Nanobody substitutions against Chelatococcus 4'-phosphopantetheinyl transferase

The starting design was a 113-residue nanobody, modelled against a patch of helices and loops on the 4'-phosphopantetheinyl transferase of Chelatococcus.

Starting nanobody: DVQLQASGGGSVQAGGSLRLSCVASQNVDSFGQLGWYRQVPGSQRERVALIFGGLILYAGSVEGRFTISRDNAKNSIYLQMNNLKPEDSAVYYCRATDERDYWGQGTQVTVSS

Target: MPPWPADGEVHVWSATLDEGDWAQAEGILGSDEVAKAAAYRFAHDGARFSRARILRRLVLARYLGCAAGDIAFGETGIRRPCLADREGARVQGLDFNTSRSADMALIAVASGMRVGIDIEVARVMDDIDEIARQHFHVNEWLAIAGERAPAAKQNVFLRCWTRKEALTKAMGVGLHLPLHAFFVGTEPEAAPFRAFFDVDPSGQPGWWLTDLSVPPAYAALASDGVPKRLHLWRMRL

Structure prediction before any mutation:
């Protein structure tokens, strides 16, 4: 069992959804998860959805010390999943967030901090300049627009995008916070760093960003405290 | 393969409204980008509206008049077109992308003055 996350510690789990033996764990899914998986017309999309939900349950069960099928989920804020007890109340002390792109999935787990996580595998991307111009911070879209090589432009865009998505997930604000109202930097960063807000919507807490190394994807972690220690593990089935 | 079926086009007088629909053969939340494009004969397709993640883009010529939306339960994306102008006349195509690019067959919108 992984140790409970220490203060300032974040645990990140990764999995490759197209690999491994997931069939033995399919029985842990709830009826709503089974129904959502069945709504996909193509088998590989449904399989990836199911396996991401299995991964979420298996990882959290290791911390909670219960059967993975018995974990209850609720919502906090704007449609953000959280842990719930049998009465439906939010379980305190542990926060998590998930993201998947293509066959890759990530889960962040922390105690005493809110976390958000985002992963993006490169894909067909048009309109990068227009998305950045209309929605990103001015310094972000200027950096993106200044990249002449298409691959370099996409790299800067995906770096900014994953950082912004992780941050808004950690905050639980969804679309209520415009992405141009804060700056997440444009360059790779080796250490955790603070997001900059033109006008801080909360007025108080620091929001921190950490780049994650999960090649070939872009990934970022956001937290409402400095992540003093980061563990990155792979779940193998 | 993913299939997109566009509908809702037709003829209206200037100032009128139309609602375009596009039904996908899989859940629309599995796509990174969803959009509506239009094409007048002899011209290139132009972006009308786009959803990227939670972000929305509109062409300047339609901003404030058109609204793109999606309904995950119905596997559909929509384009609500209000205060239509003759220059909005075109074939409208829906588009969805993940690792590949998918286009609907198009639906004709004709706005008479």
């Amino acid at each position: 069992m992984p140790p409970w996350p220490a203060d300032g510690e974040v645990h990140v789990w990764s999995a490759t959804l197209d690999e491994g033996d997931w069939a033995q764990a399919e029985g842990i899914l709830g009826s709503d998860e089974v129904a959502k998986a069945a709504a996909y017309r193509f088998a590989h999309d449904g399989a990836r959805f199911s396996r991401a939900r299995i991964l979420r349950r298996l990882v959290l069960a290791r911390y909670l010390g219960c059967a993975a099928g018995d974990i209850a989920f609720g919502e906090t804020g704007i449609r953000r999943p959280c842990l719930a007890d049998r009465e439906g109340a939010r379980v305190q002390g542990l926060d998590f967030n998930t993201s998947r792109s293509a066959d890759m999935a990530l889960i962040a787990v922390a105690s005493g901090m809110r976390v958000g996580i985002d992963i993006e595998v490169a894909r067909v991307m048009d309109d990068i300049d227009e998305i950045a111009r209309q929605h990103f911070h001015v310094n972000e879209w200027l950096a993106i627009a200044g990249e002449r090589a298409p691959a370099a432009k996409q790299n800067v865009f995906l770096r900014c995008w994953t950082r912004k998505e992780a941050l808004t997930k950690a905050m639980g604000v969804g679309l209520h916070l415009p992405l141009h109202a804060f700056f997440v930097g444009t360059e790779p960063e080796a250490a955790p760093f603070r997001a900059f807000f033109d006008v801080d919507p909360s007025g108080q807490p620091g929001w921190w960003l950490t780049d994650l190394s999960v090649p070939p994807a872009y990934a970022a972690l956001a937290s409402d405290g400095v992540p003093k220690r980061l563990h990155l593990w792979r779940m193998r089935l | 393969d993913v299939q997109l079926q566009a509908s809702g086009g037709g003829s209206v007088q200037a100032g009128g409204s139309l609602r375009l629909s596009c039904v996908a053969s899989q859940n629309v939340d599995s796509f990174g980008q969803l959009g509506w494009y239009r094409q007048v004969p002899g011209s290139q397709r132009e972006r009308v509206a786009l959803i990227f993640g939670g972000l929305i883009l509109y062409a300047g010529s339609v901003e404030g008049r058109f609204t793109i939306s999606r309904d995950n339960a119905k596997n559909s994306i929509y384009l609500q077109m209000n205060n239509l102008k003759p220059e909005d006349s075109a074939v409208y195509y829906c588009r969805a992308t993940d690792e590949r690019d998918y286009w609907g067959q198009g639906t004709q919108v004709t706005v008479s003055s």

CDR2 supplied much of the interface. Its Leu50, Phe52, Leu55 and Leu57 covered a surface that included target Met125, Ile131, Phe157, Trp161 and Leu179. Framework Arg47 and Arg95 formed salt bridges with target Asp127 and Asp126, respectively, while binder Ser25 and Gln26 met target Arg41 and Phe42. Numbering runs sequentially along each chain and follows no antibody scheme.

All structures and binding effects here were predicted, so they are plausible estimates rather than measurements.

1. G53R replaced a CDR2 glycine that only grazed target Trp161. Computed binding went up sharply, and the candidate became the incumbent, the base for further substitutions. Arg53 lay against Trp161 and formed a salt bridge with target Glu120. These gains probably outweighed the nearby positive charge of target Arg123, although CDR1 contacts also shifted.

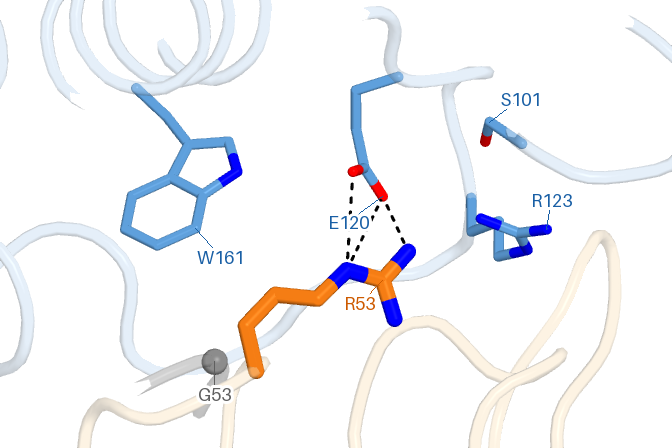
G53R with target Ser101, Glu120, Arg123 and Trp161, showing the old side chain in gray, the new one in orange and target residues in blue. Here and below, any dashes link polar atoms that lie close in one sampled model; the text goes by what most predictions agree on, which may be fewer bonds.

2. L50I altered a CDR2 leucine that rested on target Ile131. The modelled interface deteriorated badly, and the incumbent stayed. The candidate could not be placed reliably on the target, leaving no contacts to interpret. Branching closer to the backbone may have been a poor fit here.

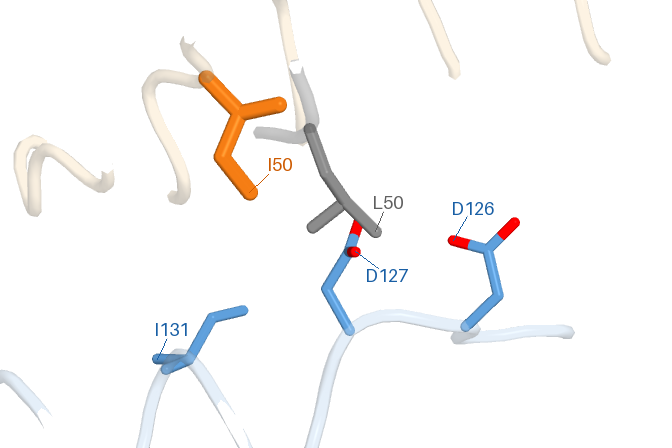
L50I beside target Asp126, Asp127 and Ile131.

3. G32A/T97P changed CDR1 Gly32, which brushed target Arg123, and CDR3 Thr97, which touched target Val124 and hydrogen-bonded to its backbone. The pair was predicted to weaken binding and was dropped. Ala32 met Arg123 and Pro97 still touched Val124, but proline could not supply the hydrogen bond. That loss was a plausible cause, though the substitutions were not tested separately.

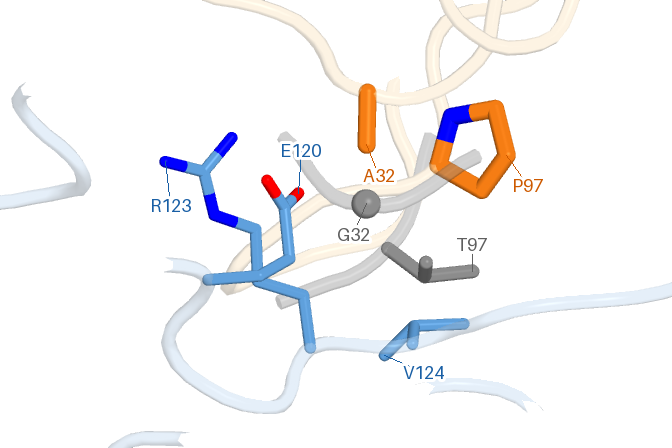
G32A/T97P near target Glu120, Arg123 and Val124.

4. In N27V/T97F, the outgoing CDR1 Asn27 had contacted target Tyr40 and Asp45, and binder Thr97 had hydrogen-bonded to target Val124. The candidate was expected to be a much weaker binder and was set aside. Val27 kept only Tyr40, while Phe97 lay against target Val124 and Met125. Both positions lost their hydrogen bonds, as did binder Asp98, suggesting that added hydrophobic contact could not replace polar pairing.

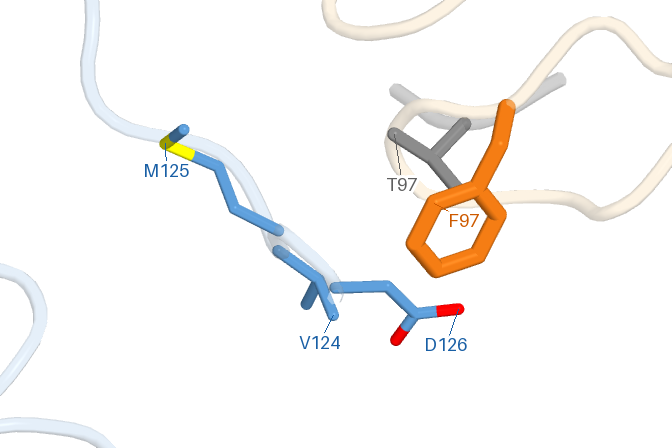
T97F alongside target Val124, Met125 and Asp126.

5. Q33W/D98R replaced CDR1 Gln33, which touched target Met125 and hydrogen-bonded to the Asp126 backbone, and CDR3 Asp98, which paired backbone to backbone with target Val124. Computed binding fell steeply, so neither was kept. Both hydrogen bonds survived, and Trp33 additionally reached target Asp127, Ile128 and Ile131. Binder Arg47 and Leu55 lost some packing, but the contacts did not clearly explain so large a drop.

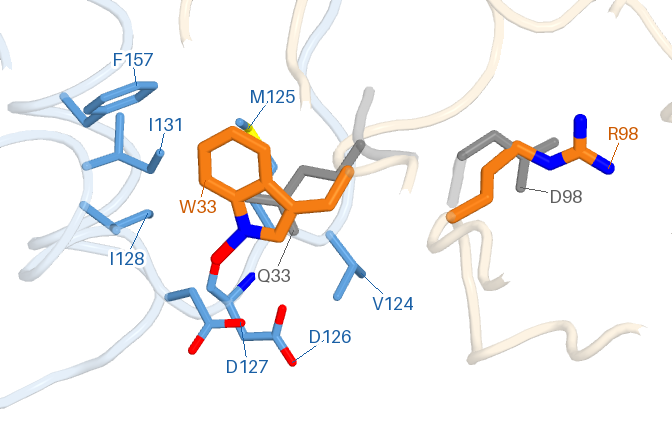
Q33W/D98R with target Val124 through Ile128, Ile131 and Phe157.

6. R100G removed a CDR3 side chain in marginal contact with target Val124. The modelled interaction got much weaker, and the incumbent stood. Gly100 had no stable partner, and binder Asn27 and Gln33 lost contacts with target Asp45 and Asp126, respectively. The effect may have been indirect, through the shape of this version of CDR3.

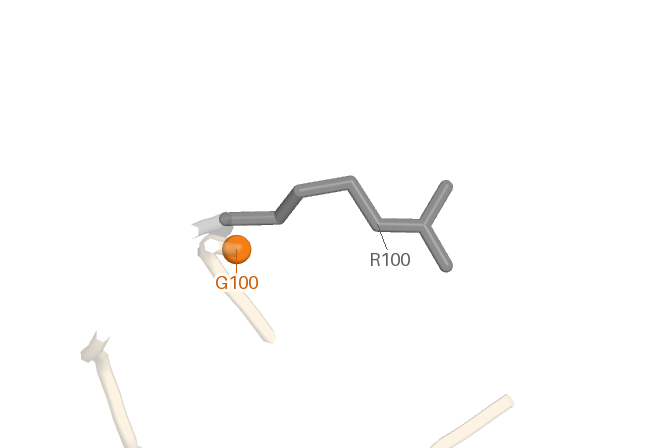
R100G, with the old binder laid onto the new pose and no target residue close enough to draw.

7. R100S put serine at the same binder position, on the fringe of target Val124. This was predicted to weaken binding greatly and was discarded. No dependable binding geometry emerged, so contacts offered no explanation.

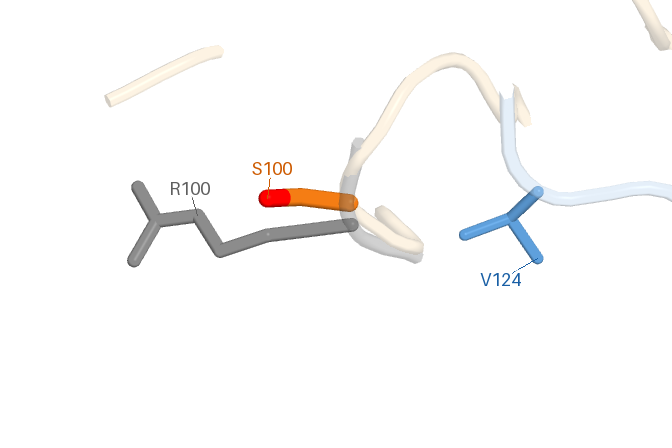
R100S laid onto the earlier design's pose, with target Val124.

8. G32F/L57S changed binder Gly32, which skimmed target Arg123, and Leu57, which leaned on target Asp127, Glu130 and Gln134. The modelled interface improved, and both substitutions entered the incumbent. Phe32 spread across target Arg123, Val124 and Met125, while Ser57 hydrogen-bonded to Asp127 and touched Glu130 and Ile131. The ring plausibly filled unused space, though this candidate alone could not apportion credit.

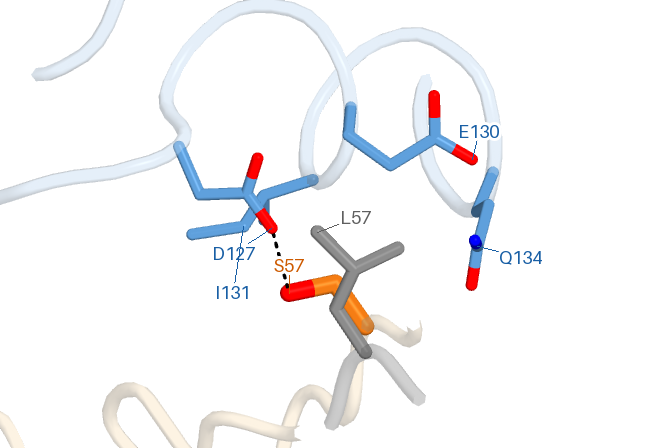
L57S among target Asp127, Glu130, Ile131 and Gln134.

9. G54Y added a side chain at a CDR2 position with no consistent target contact. Computed binding went up, and the substitution was carried forward. Tyr54 nestled against target Trp161, Glu165 and Leu175 and hydrogen-bonded to Glu165. Tyrosine seemed suited to this mixed surface, offering a ring to the hydrophobic residues and a hydroxyl to the carboxylate.

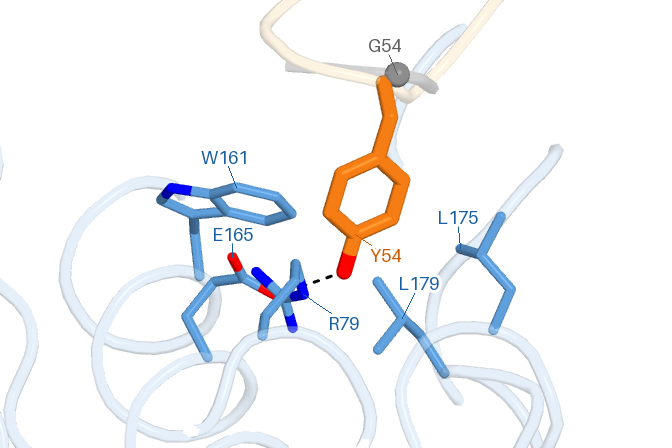
G54Y with target Arg79, Trp161, Glu165, Leu175 and Leu179.

10. F32G restored the binder's original glycine in place of the ring covering target Arg123, Val124 and Met125. A far weaker binder was expected, so Phe32 stayed. Gly32 scarcely reached Arg123, and contacts with target Arg41 and Phe42 disappeared elsewhere. This single reversion isolated the ring and supported the idea that its packing mattered.

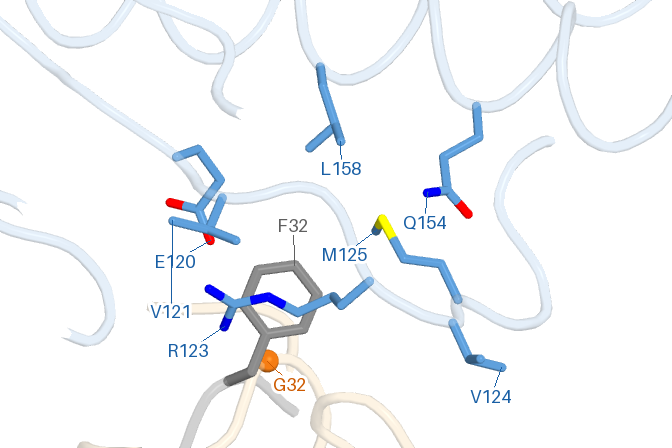
F32G near target Arg123, Val124, Met125 and Leu158.

11. F32S/R95I exchanged that same ring along with framework Arg95, the salt-bridge partner of target Asp126. The modelled interaction became far weaker, and the pair was rejected. The prediction settled on no trustworthy placement. Removing both aromatic packing and a charge pair was a likely cause, but the share due to Arg95 remained unknown.

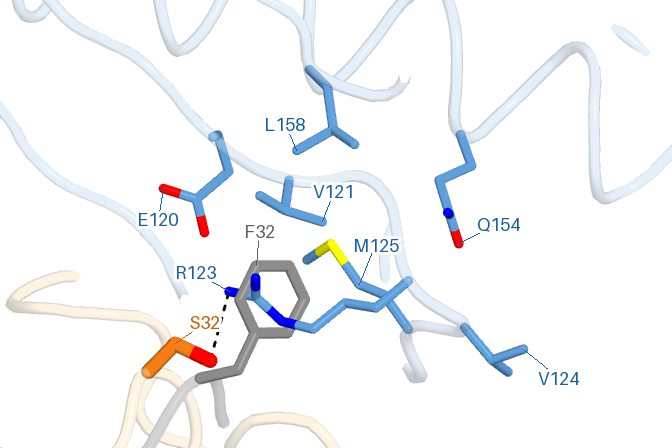
F32S near target Arg123, Val124, Met125 and Leu158.

12. E99F/R100G changed CDR3 Glu99, which formed a salt bridge with target Arg48, and its neighbour Arg100, which by then had no persistent target contact. Together they were predicted to strengthen binding, giving a new incumbent. Phe99 settled against target Ala102, Val121 and Arg123, Gly100 grazed target Val124, and binder Asp98 regained its backbone pairing with Val124. Since R100G alone had been unfavourable earlier, either the new ring outweighed its cost or glycine suited the altered loop.

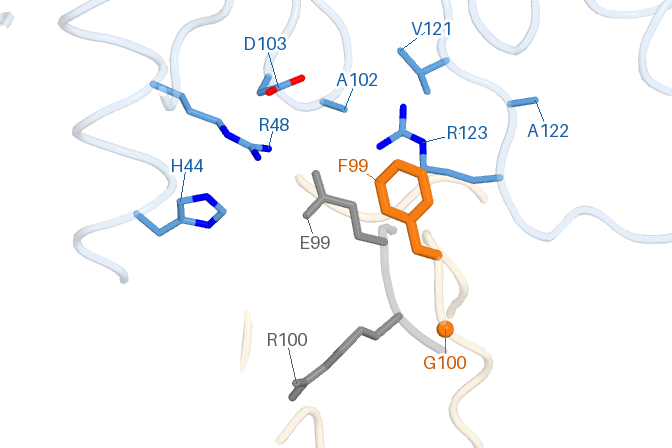
E99F/R100G with target Arg48, Ala102, Val121 and Arg123.

13. S57E/F99I replaced binder Ser57, then touching target Ile131, and Phe99, seated on target Ala102, Val121 and Arg123. Computed binding went down, leaving the incumbent in place. Glu57 contacted target Glu130, Ile131 and Gln134, while Ile99 only brushed Arg123 and Val124. Repulsion from Glu130, loss of the ring's packing, or both could have been responsible.

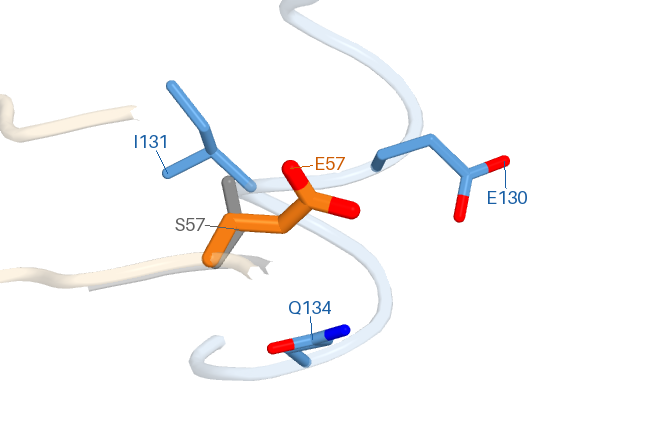
S57E beside target Glu130, Ile131 and Gln134.

14. Y54R/D98Y altered binder Tyr54, which contacted target Trp161, Glu165 and Leu175, and Asp98, the backbone partner of target Val124. The modelled interface deteriorated severely, and neither was retained. Arg54 formed a salt bridge with Glu165 and kept Leu175 but lost Trp161. Tyr98 traded the Val124 pairing for a backbone hydrogen bond to target Arg123. The new bonds apparently did not cover these losses.

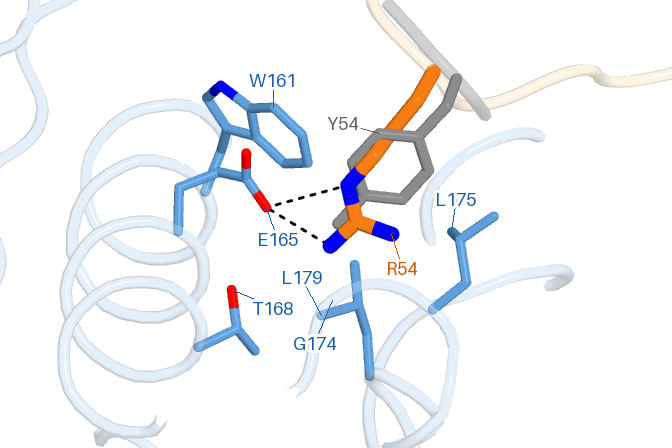
Y54R with target Trp161, Glu165, Leu175 and Leu179.

15. N27W/Q33K changed binder Asn27, now only loosely near target Tyr40 through Phe42 and Asp45, and Gln33, which touched target Met125 and the Asp126 backbone. The candidate was expected to be a weaker binder and was not adopted. Trp27 lay against Tyr40, Phe42 and Asp45. Lys33 kept the hydrogen bond to Asp126 and added a salt bridge, but lost Met125. That loss may have mattered, though the contacts gave no clear answer.

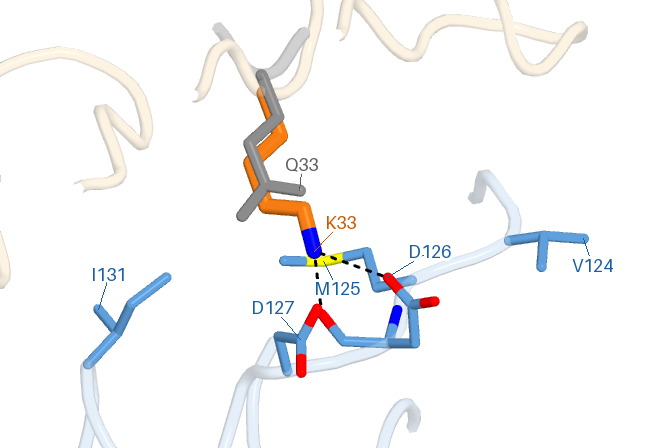
Q33K near target Met125, Asp126, Asp127 and Ile131.

The best design overall was candidate 12, carrying G32F/G53R/G54Y/L57S/E99F/R100G. Its interface was modelled with confidence, and it was predicted to bind far more strongly than the starting nanobody.

Final nanobody: DVQLQASGGGSVQAGGSLRLSCVASQNVDSFFQLGWYRQVPGSQRERVALIFRYLISYAGSVEGRFTISRDNAKNSIYLQMNNLKPEDSAVYYCRATDFGDYWGQGTQVTVSS

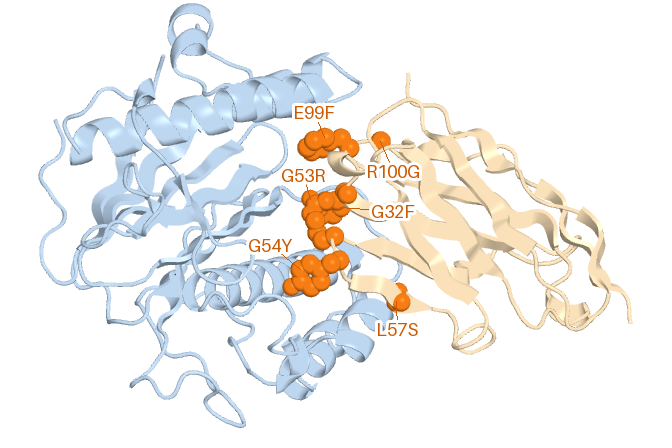
The final complex, with the target in pale blue, the binder in pale orange and side chains that differ from the start as orange spheres.

The predictions favoured a hydrophobic CDR2 core, with Phe52 and Leu55 around target Trp161, extended by side chains that combined packing with polar bonds: Arg53 for target Glu120 and Tyr54 for target Glu165. They also favoured an aromatic ring at binder position 32, over target Arg123 and Met125, and probably another at 99, against target Ala102 and Val121, although that position was only changed in pairs.

The preferred designs held the target's Val124 to Asp127 loop through hydrogen bonds from binder Gln33, Tyr37, Thr97 and the Asp98 backbone, and through salt bridges from Arg47 and Arg95. The predictions disfavoured isoleucine at binder position 50, removal of Phe32, and shortening Arg100 on its own. Paired substitutions also argued, less directly, against losing the hydrogen bonds to target Val124 or placing an acid beside target Glu130. Extra contacts or a new salt bridge did not guarantee stronger computed binding.